The target is an enzyme of heme biosynthesis from Cytophagales, possibly a single domain of it.

Target sequence: MNSDRIKLLEQYITDDPDDPFNHYALGLELSKTDKPKAKKIFDDLISKKPEYVPTYYQAALVCLELSLTEQAVVIINQGIIKAKEQTNLKAANELRSLLDELE

Starting nanobody, numbered sequentially along the chain: QVQLQESGGGLVQAGGSLRLSCAASGNTALIATMGWYRQAPGKERELVAGIPLLGRTKYADSVKGRFTISRDNAKNTVYLQMNSLKPEDTAVYYCAVAKVSLPGQPRPPEYWGQGTQVTVSS

Predicted structure:
Amino acid sequence: MNSDRIKLLEQYITDDPDDPFNHYALGLELSKTDKPKAKKIFDDLISKKPEYVPTYYQAALVCLELSLTEQAVVIINQGIIKAKEQTNLKAANELRSLLDELE
Amino acid sequence: QVQLQESGGGLVQAGGSLRLSCAASGNTALIATMGWYRQAPGKERELVAGIPLLGRTKYADSVKGRFTISRDNAKNTVYLQMNSLKPEDTAVYYCAVAKVSLPGQPRPPEYWGQGTQVTVSS
Repeated sequence: MNSDRIKLLEQYITDDPDDPFNHYALGLELSKTDKPKAKKIFDDLISKKPEYVPTYYQAALVCLELSLTEQAVVIINQGIIKAKEQTNLKAANELRSLLDELE
Repeated sequence: QVQLQESGGGLVQAGGSLRLSCAASGNTALIATMGWYRQAPGKERELVAGIPLLGRTKYADSVKGRFTISRDNAKNTVYLQMNSLKPEDTAVYYCAVAKVSLPGQPRPPEYWGQGTQVTVSS
């Protein structure tokens, strides 16, 4: 079942490799069953598409599930900066709230 | 779901010490804050000590300098070392944890233990 969705998302990536949404969706699907692989996808997204704000919250959650708390904090702070740069105050507030839940 | 099991309560004379333990089991991913609350007869439940994943531990003023909270993240266990106990510390002590919020959830999920009785005699 999840393998079919993963194959479909991989086809979407082949068809449009620069669209960050398809990579994000694949990372989100893998985060259910293969957190290290999901982390790699999200890390690559942050490196190549740092302006794609949806990545940061999910990447932070995967880091927390992998007990990589310091990396999660770095990712959250990066996401707050990027969200504010885009005047996406909702995303910035959601990331701030996640950080506050850790403190 | 997270299940919490407290242990270490009991009867102790004033000036004595107890160590409470609380182990979390079940779906323990994303536990952020762990803590201890207490409720004395006829009183409201109050925070005794909290320990976030990051940042500083927090204590009620009435226990500062006497109680120490700690956690072992590998075991998902929180501890409360209670020294210099007073009759006023007599209460049921509850373990609590909060997990981080997931996208679309308005607040963190919270879980509570059944409580353990601490009785401090004169």

All structures and binding effects here are predicted by a model, and experiments might show otherwise.

The first design makes the change L53F in CDR2 of the starting nanobody, the initial template, and is expected to be a much weaker binder. Binder Leu53 rests against target Thr69 and shares a main-chain hydrogen bond with target Leu102. The phenylalanine variant cannot be placed reliably, so its contacts are unknown, but the ring may be too bulky here.

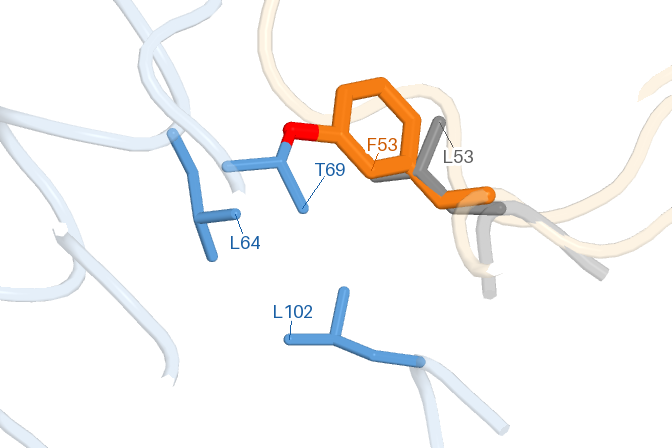
L53F beside target Leu64, Thr69 and Leu102, with the old side chain gray, the new one orange and target residues blue. Dashes in these pictures mark polar contacts in a single prediction; the text counts only contacts that most of the models share.

With S101E in CDR3, computed binding goes down sharply. Binder Ser101 hydrogen-bonds to target Tyr57 and Glu101 through its backbone, and to Glu101 through its hydroxyl. No dependable binding mode emerges for the variant, plausibly because a longer, acidic side chain now faces a target carboxylate.

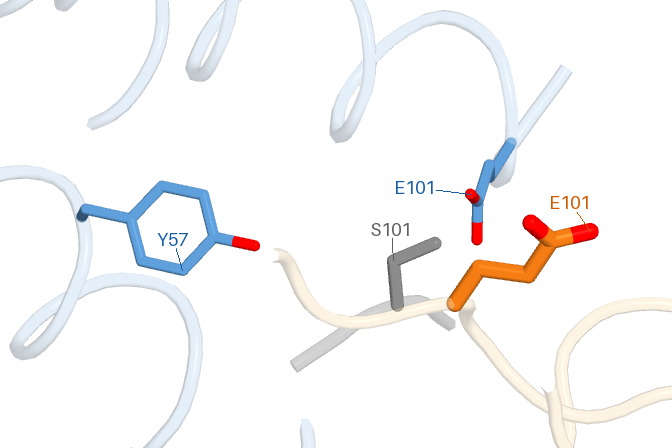
S101E with target Tyr57 and Glu101.

P103F, also in CDR3, is predicted to be strongly deleterious. Binder Pro103 lies against Tyr57 and Leu61 on the target's helical surface, and the model cannot settle on a position for the variant. Proline offers a compact nonpolar surface and restricts the backbone, and phenylalanine preserves neither the small size nor the rigidity.

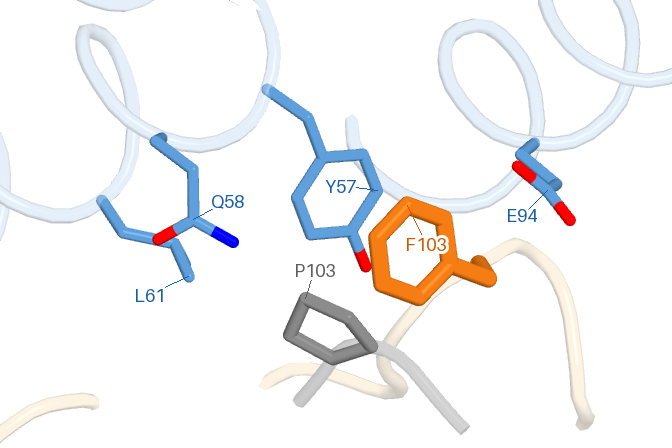
P103F overlaid on the template's pose, with target Tyr57, Gln58, Leu61 and Glu94.

The CDR2 change L54R is predicted to stabilize the complex. Binder Leu54 touches target Thr69, Leu102 and Glu103. Arginine keeps the Thr69 contact and the main-chain hydrogen bond to target Leu102, reaches Val73, and forms salt bridges with Glu70 and Glu103. Its aliphatic stem and charged tip appear to suit a nonpolar patch bordered by acids. This design becomes the template.

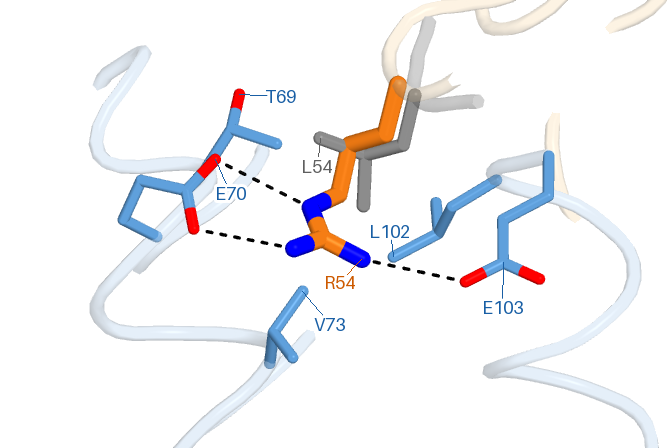
L54R with target Thr69, Glu70, Val73, Leu102 and Glu103.

The modelled interface deteriorates markedly with P103M. In the current template, binder Pro103 sits against target Tyr57, whereas the methionine variant has no trustworthy placement. Hydrophobicity alone seems insufficient to replace the proline ring.

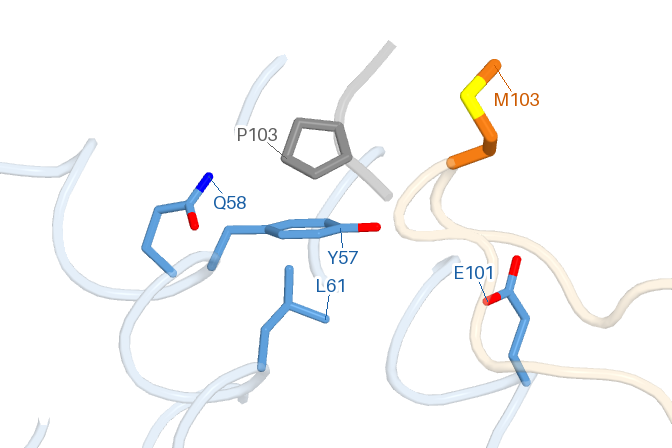
P103M overlaid on the template's pose, with target Tyr57, Gln58, Leu61 and Glu101.

P103Y is predicted to destabilize the complex substantially. The tyrosine keeps contact with target Tyr57, adds a backbone hydrogen bond to it, touches Glu94 and hydrogen-bonds to Gln58. Elsewhere, binder Leu102 meets target Leu61 and binder Val100 shifts from target Leu98 to Glu101, while binder Ser101 loses its backbone bond to Tyr57 and its side-chain bond to Glu101. The new contacts apparently do not compensate for a rearranged CDR3.

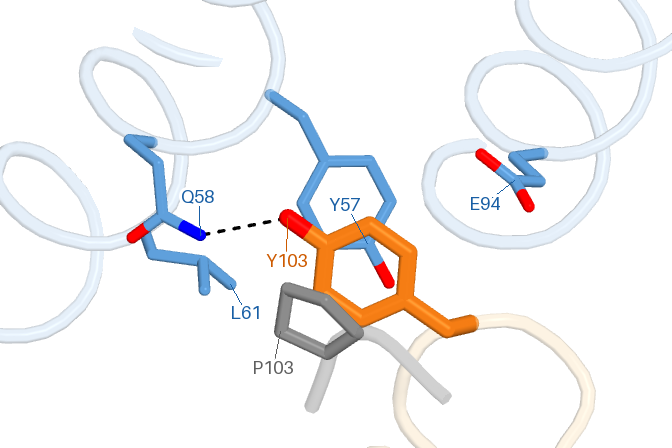
P103Y with target Tyr57, Gln58, Leu61 and Glu94.

The S101H design is expected to be a weaker binder than the template. Of the serine's hydrogen bonds, histidine retains only the backbone bond to target Glu101. Binder Val100 again trades target Leu98 for Glu101, and binder Pro108 loses touch with that glutamate, suggesting that the larger ring displaces the loop.

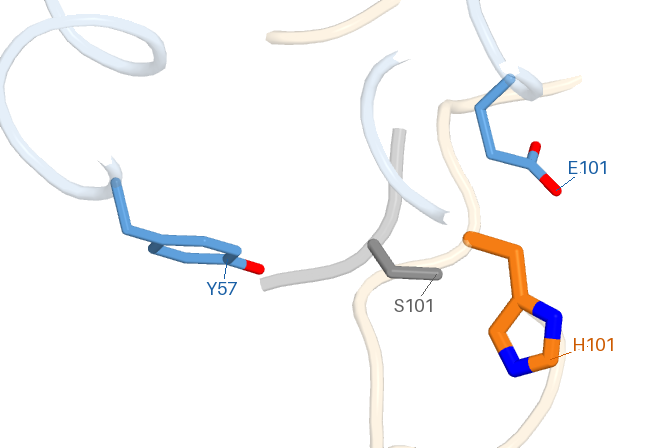
S101H with target Tyr57 and Glu101.

R54Y lowers computed binding by a wide margin. Tyrosine lies against target Val73 and Leu102 and keeps the main-chain bond, but gives up Thr69 and the salt bridges to Glu70 and Glu103. Binder Val100 and Pro108 also lose their contacts with target Leu98 and Glu101, respectively. The missing positive charge is a likely cause.

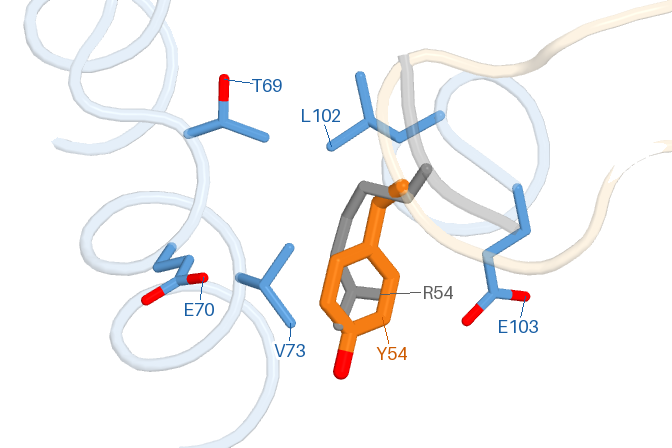
R54Y with target Thr69, Glu70, Val73, Leu102 and Glu103.

For P103N, the predicted effect is strongly deleterious. Asparagine replaces the binder ring that contacts target Tyr57, and the resulting complex is too uncertain to interpret. Since aromatic, flexible nonpolar and small polar replacements all fare poorly, proline's hold on the loop conformation probably matters.

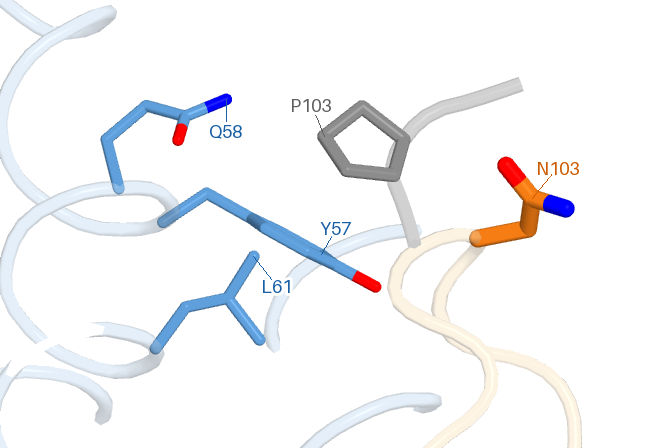
P103N overlaid on the template's pose, with target Tyr57, Gln58 and Leu61.

In CDR1, L30P causes the modelled interface to deteriorate. Proline touches target Leu64 and Glu65 just as the binder's leucine does, so the contacts do not explain the loss. Leucine may simply fit this surface better.

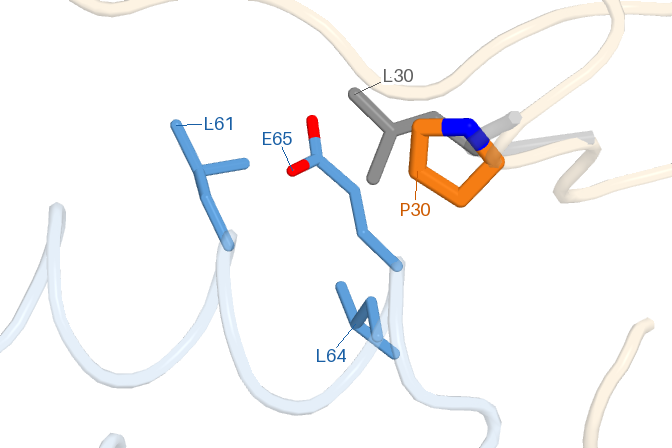
L30P with target Leu61, Leu64 and Glu65.

Computed binding goes up with A98R, at the base of CDR3. Neither alanine nor arginine at this binder position makes a persistent contact with the target. However, binder Arg107 now lies against target Glu101, forms a salt bridge with it and hydrogen-bonds to its backbone, while binder Pro108 loses that contact. The benefit is probably indirect, through a repositioned loop or added positive charge near an acidic surface. This design, carrying Arg54 and Arg98, becomes the template.

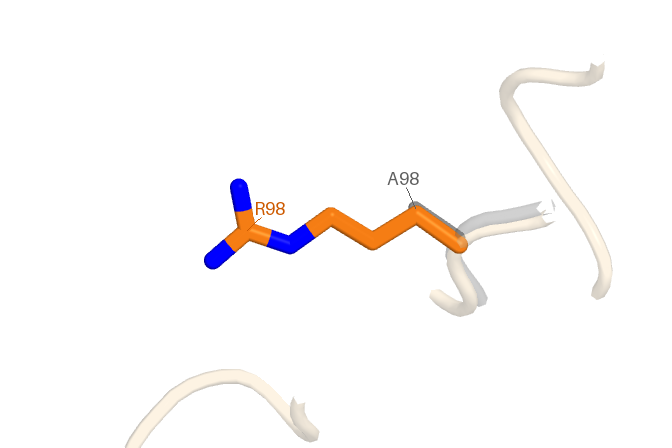
A98R, with no target residue near enough to be drawn.

Applied to the new template, R54Y is predicted to destabilize the complex greatly. Tyrosine contacts target Thr69, Val73 and Leu102 and retains the main-chain bond, but again forfeits the salt bridges to Glu70 and Glu103. Binder Leu102 takes the place of binder Leu30 against target Leu61, binder Val100 leaves target Leu98, and binder Arg107 loses its bond to the target Glu101 backbone. Nonpolar contact seems a poor substitute for charge pairing here.

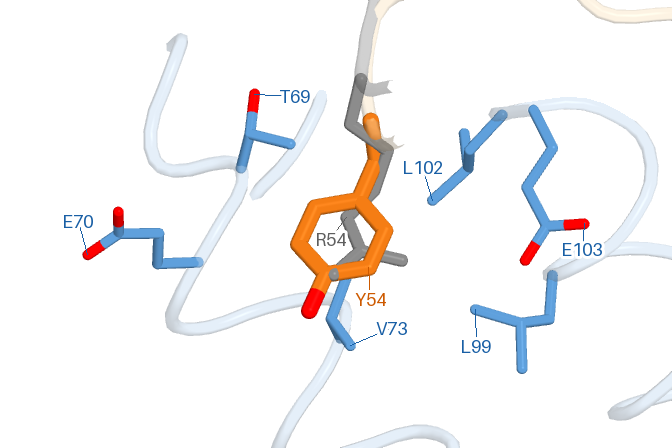
R54Y with target Thr69, Glu70, Val73, Leu99, Leu102 and Glu103.

The conservative change S101T is predicted to be deleterious. Threonine reproduces the serine's hydrogen bonds to target Tyr57 and Glu101, but binder Arg107 no longer bonds to the Glu101 backbone. Even an added methyl group may crowd this site.

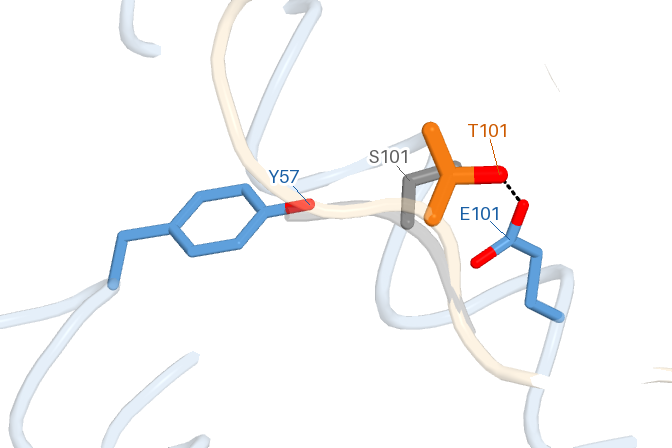
S101T with target Tyr57 and Glu101.

S101R gives a design expected to bind far more weakly. Arginine keeps the backbone bond to target Glu101 and replaces the hydroxyl bond with a salt bridge, but loses the bond to target Tyr57. Binder Arg107 loses its close fit and backbone bond to Glu101, and binder Leu30 parts from target Leu61. As with the other replacements for serine, size is the likely problem, and a complementary charge does not overcome it.

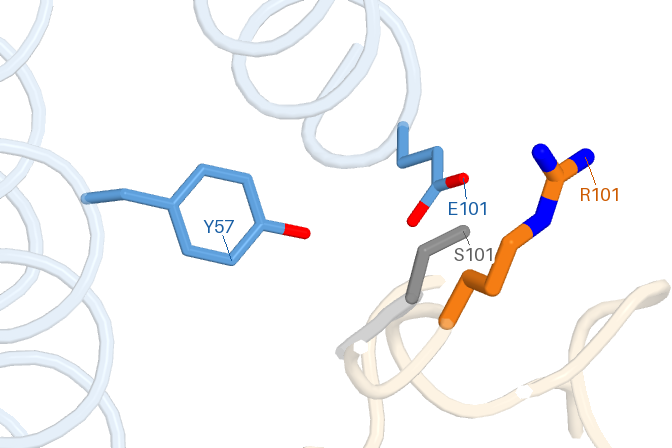
S101R with target Tyr57 and Glu101.

With P52N in CDR2, the modelled interface deteriorates severely. Binder Pro52 rests against target Glu103, whereas asparagine hydrogen-bonds to that residue's backbone. Binder Arg98 and Val100 gain contacts with target Glu101, but binder Leu53 and Arg54 both lose their main-chain bonds to target Leu102, and binder Leu30 leaves target Leu61. The proline may hold CDR2 in the shape those bonds require.

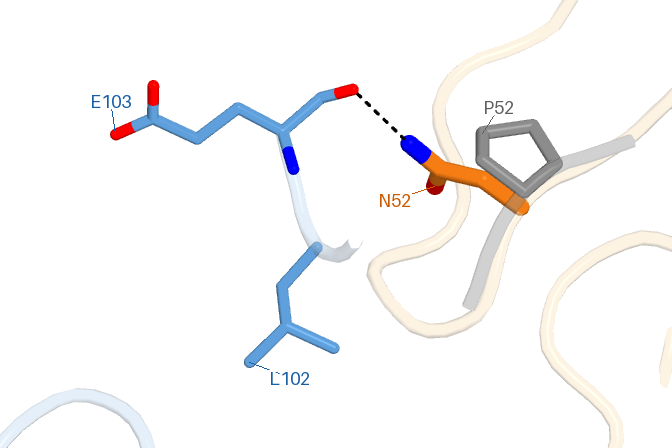
P52N with target Leu102 and Glu103.

Computed binding also falls steeply with P52I. Isoleucine offers a nonpolar side chain in place of the binder proline that meets target Glu103, yet the variant has no reliable modelled position. This is consistent with a need for proline's backbone geometry.

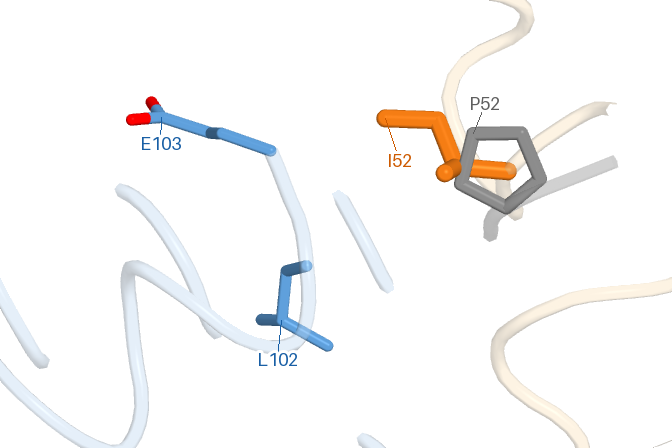
P52I with target Leu102 and Glu103.

The L30Y design is expected to be a much weaker binder. In this template, binder Leu30 contacts target Leu61 and Glu65, and tyrosine does the same. Binder Arg107, however, loses its close fit and backbone bond to target Glu101. The local contacts offer little explanation, though a poorer fit than leucine's could shift the whole nanobody.

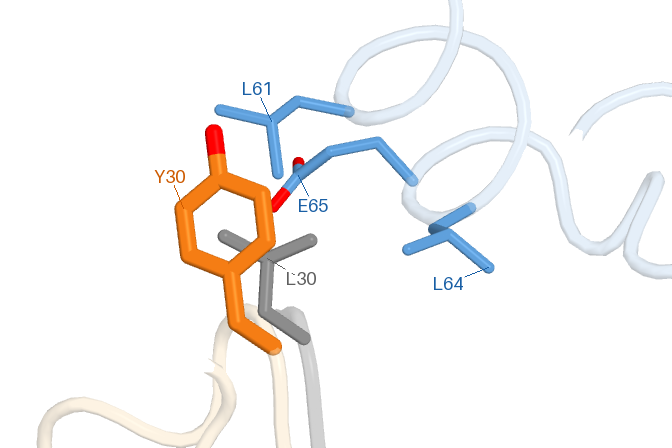
L30Y with target Leu61, Leu64 and Glu65.

The best design overall combines L54R and A98R. It is predicted to bind far better than the starting nanobody, with moderate confidence in the modelled interface.

Final sequence: QVQLQESGGGLVQAGGSLRLSCAASGNTALIATMGWYRQAPGKERELVAGIPLRGRTKYADSVKGRFTISRDNAKNTVYLQMNSLKPEDTAVYYCAVRKVSLPGQPRPPEYWGQGTQVTVSS

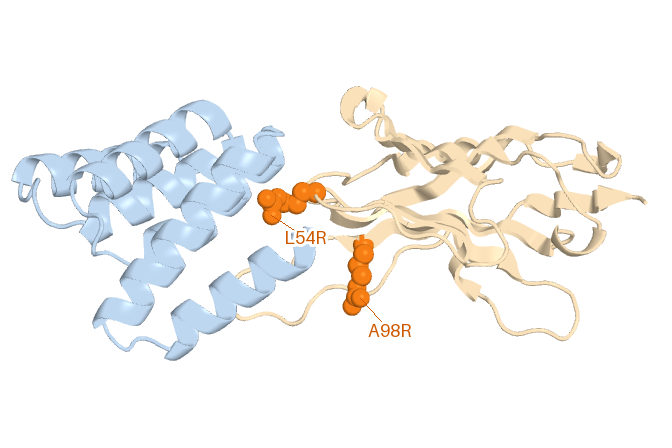
The final complex, with the target pale blue, the binder pale orange and the changed side chains as orange spheres.

Against this target, the predictions favor positive charge placed where it leaves the loops' hydrogen bonds intact. In CDR2, they favor arginine at binder position 54, pairing with target Glu70 and Glu103 while covering Val73 and Leu102. They also favor keeping binder Pro52 and Leu53, so that positions 53 and 54 can bond to the target Leu102 main chain.

In CDR3, the preferred binder residues are a small serine at 101, bonding to target Tyr57 and Glu101, and proline at 103, against target Tyr57 and Leu61. Arginine at binder position 98 appears to help indirectly, with binder Arg107 engaging target Glu101. Binder Val100 meets target Leu98 and binder Ala29 meets target Glu65, although neither these positions nor 107 is varied here. In CDR1, leucine is preferred at position 30, against target Leu61 and Glu65.

The predictions disfavor aromatic rings at binder positions 30, 53, 54 and 103, proline at 30, larger side chains at 101, and replacement of Pro52 or Pro103. They also caution against accepting a new hydrogen bond or salt bridge at the expense of the existing backbone bonds.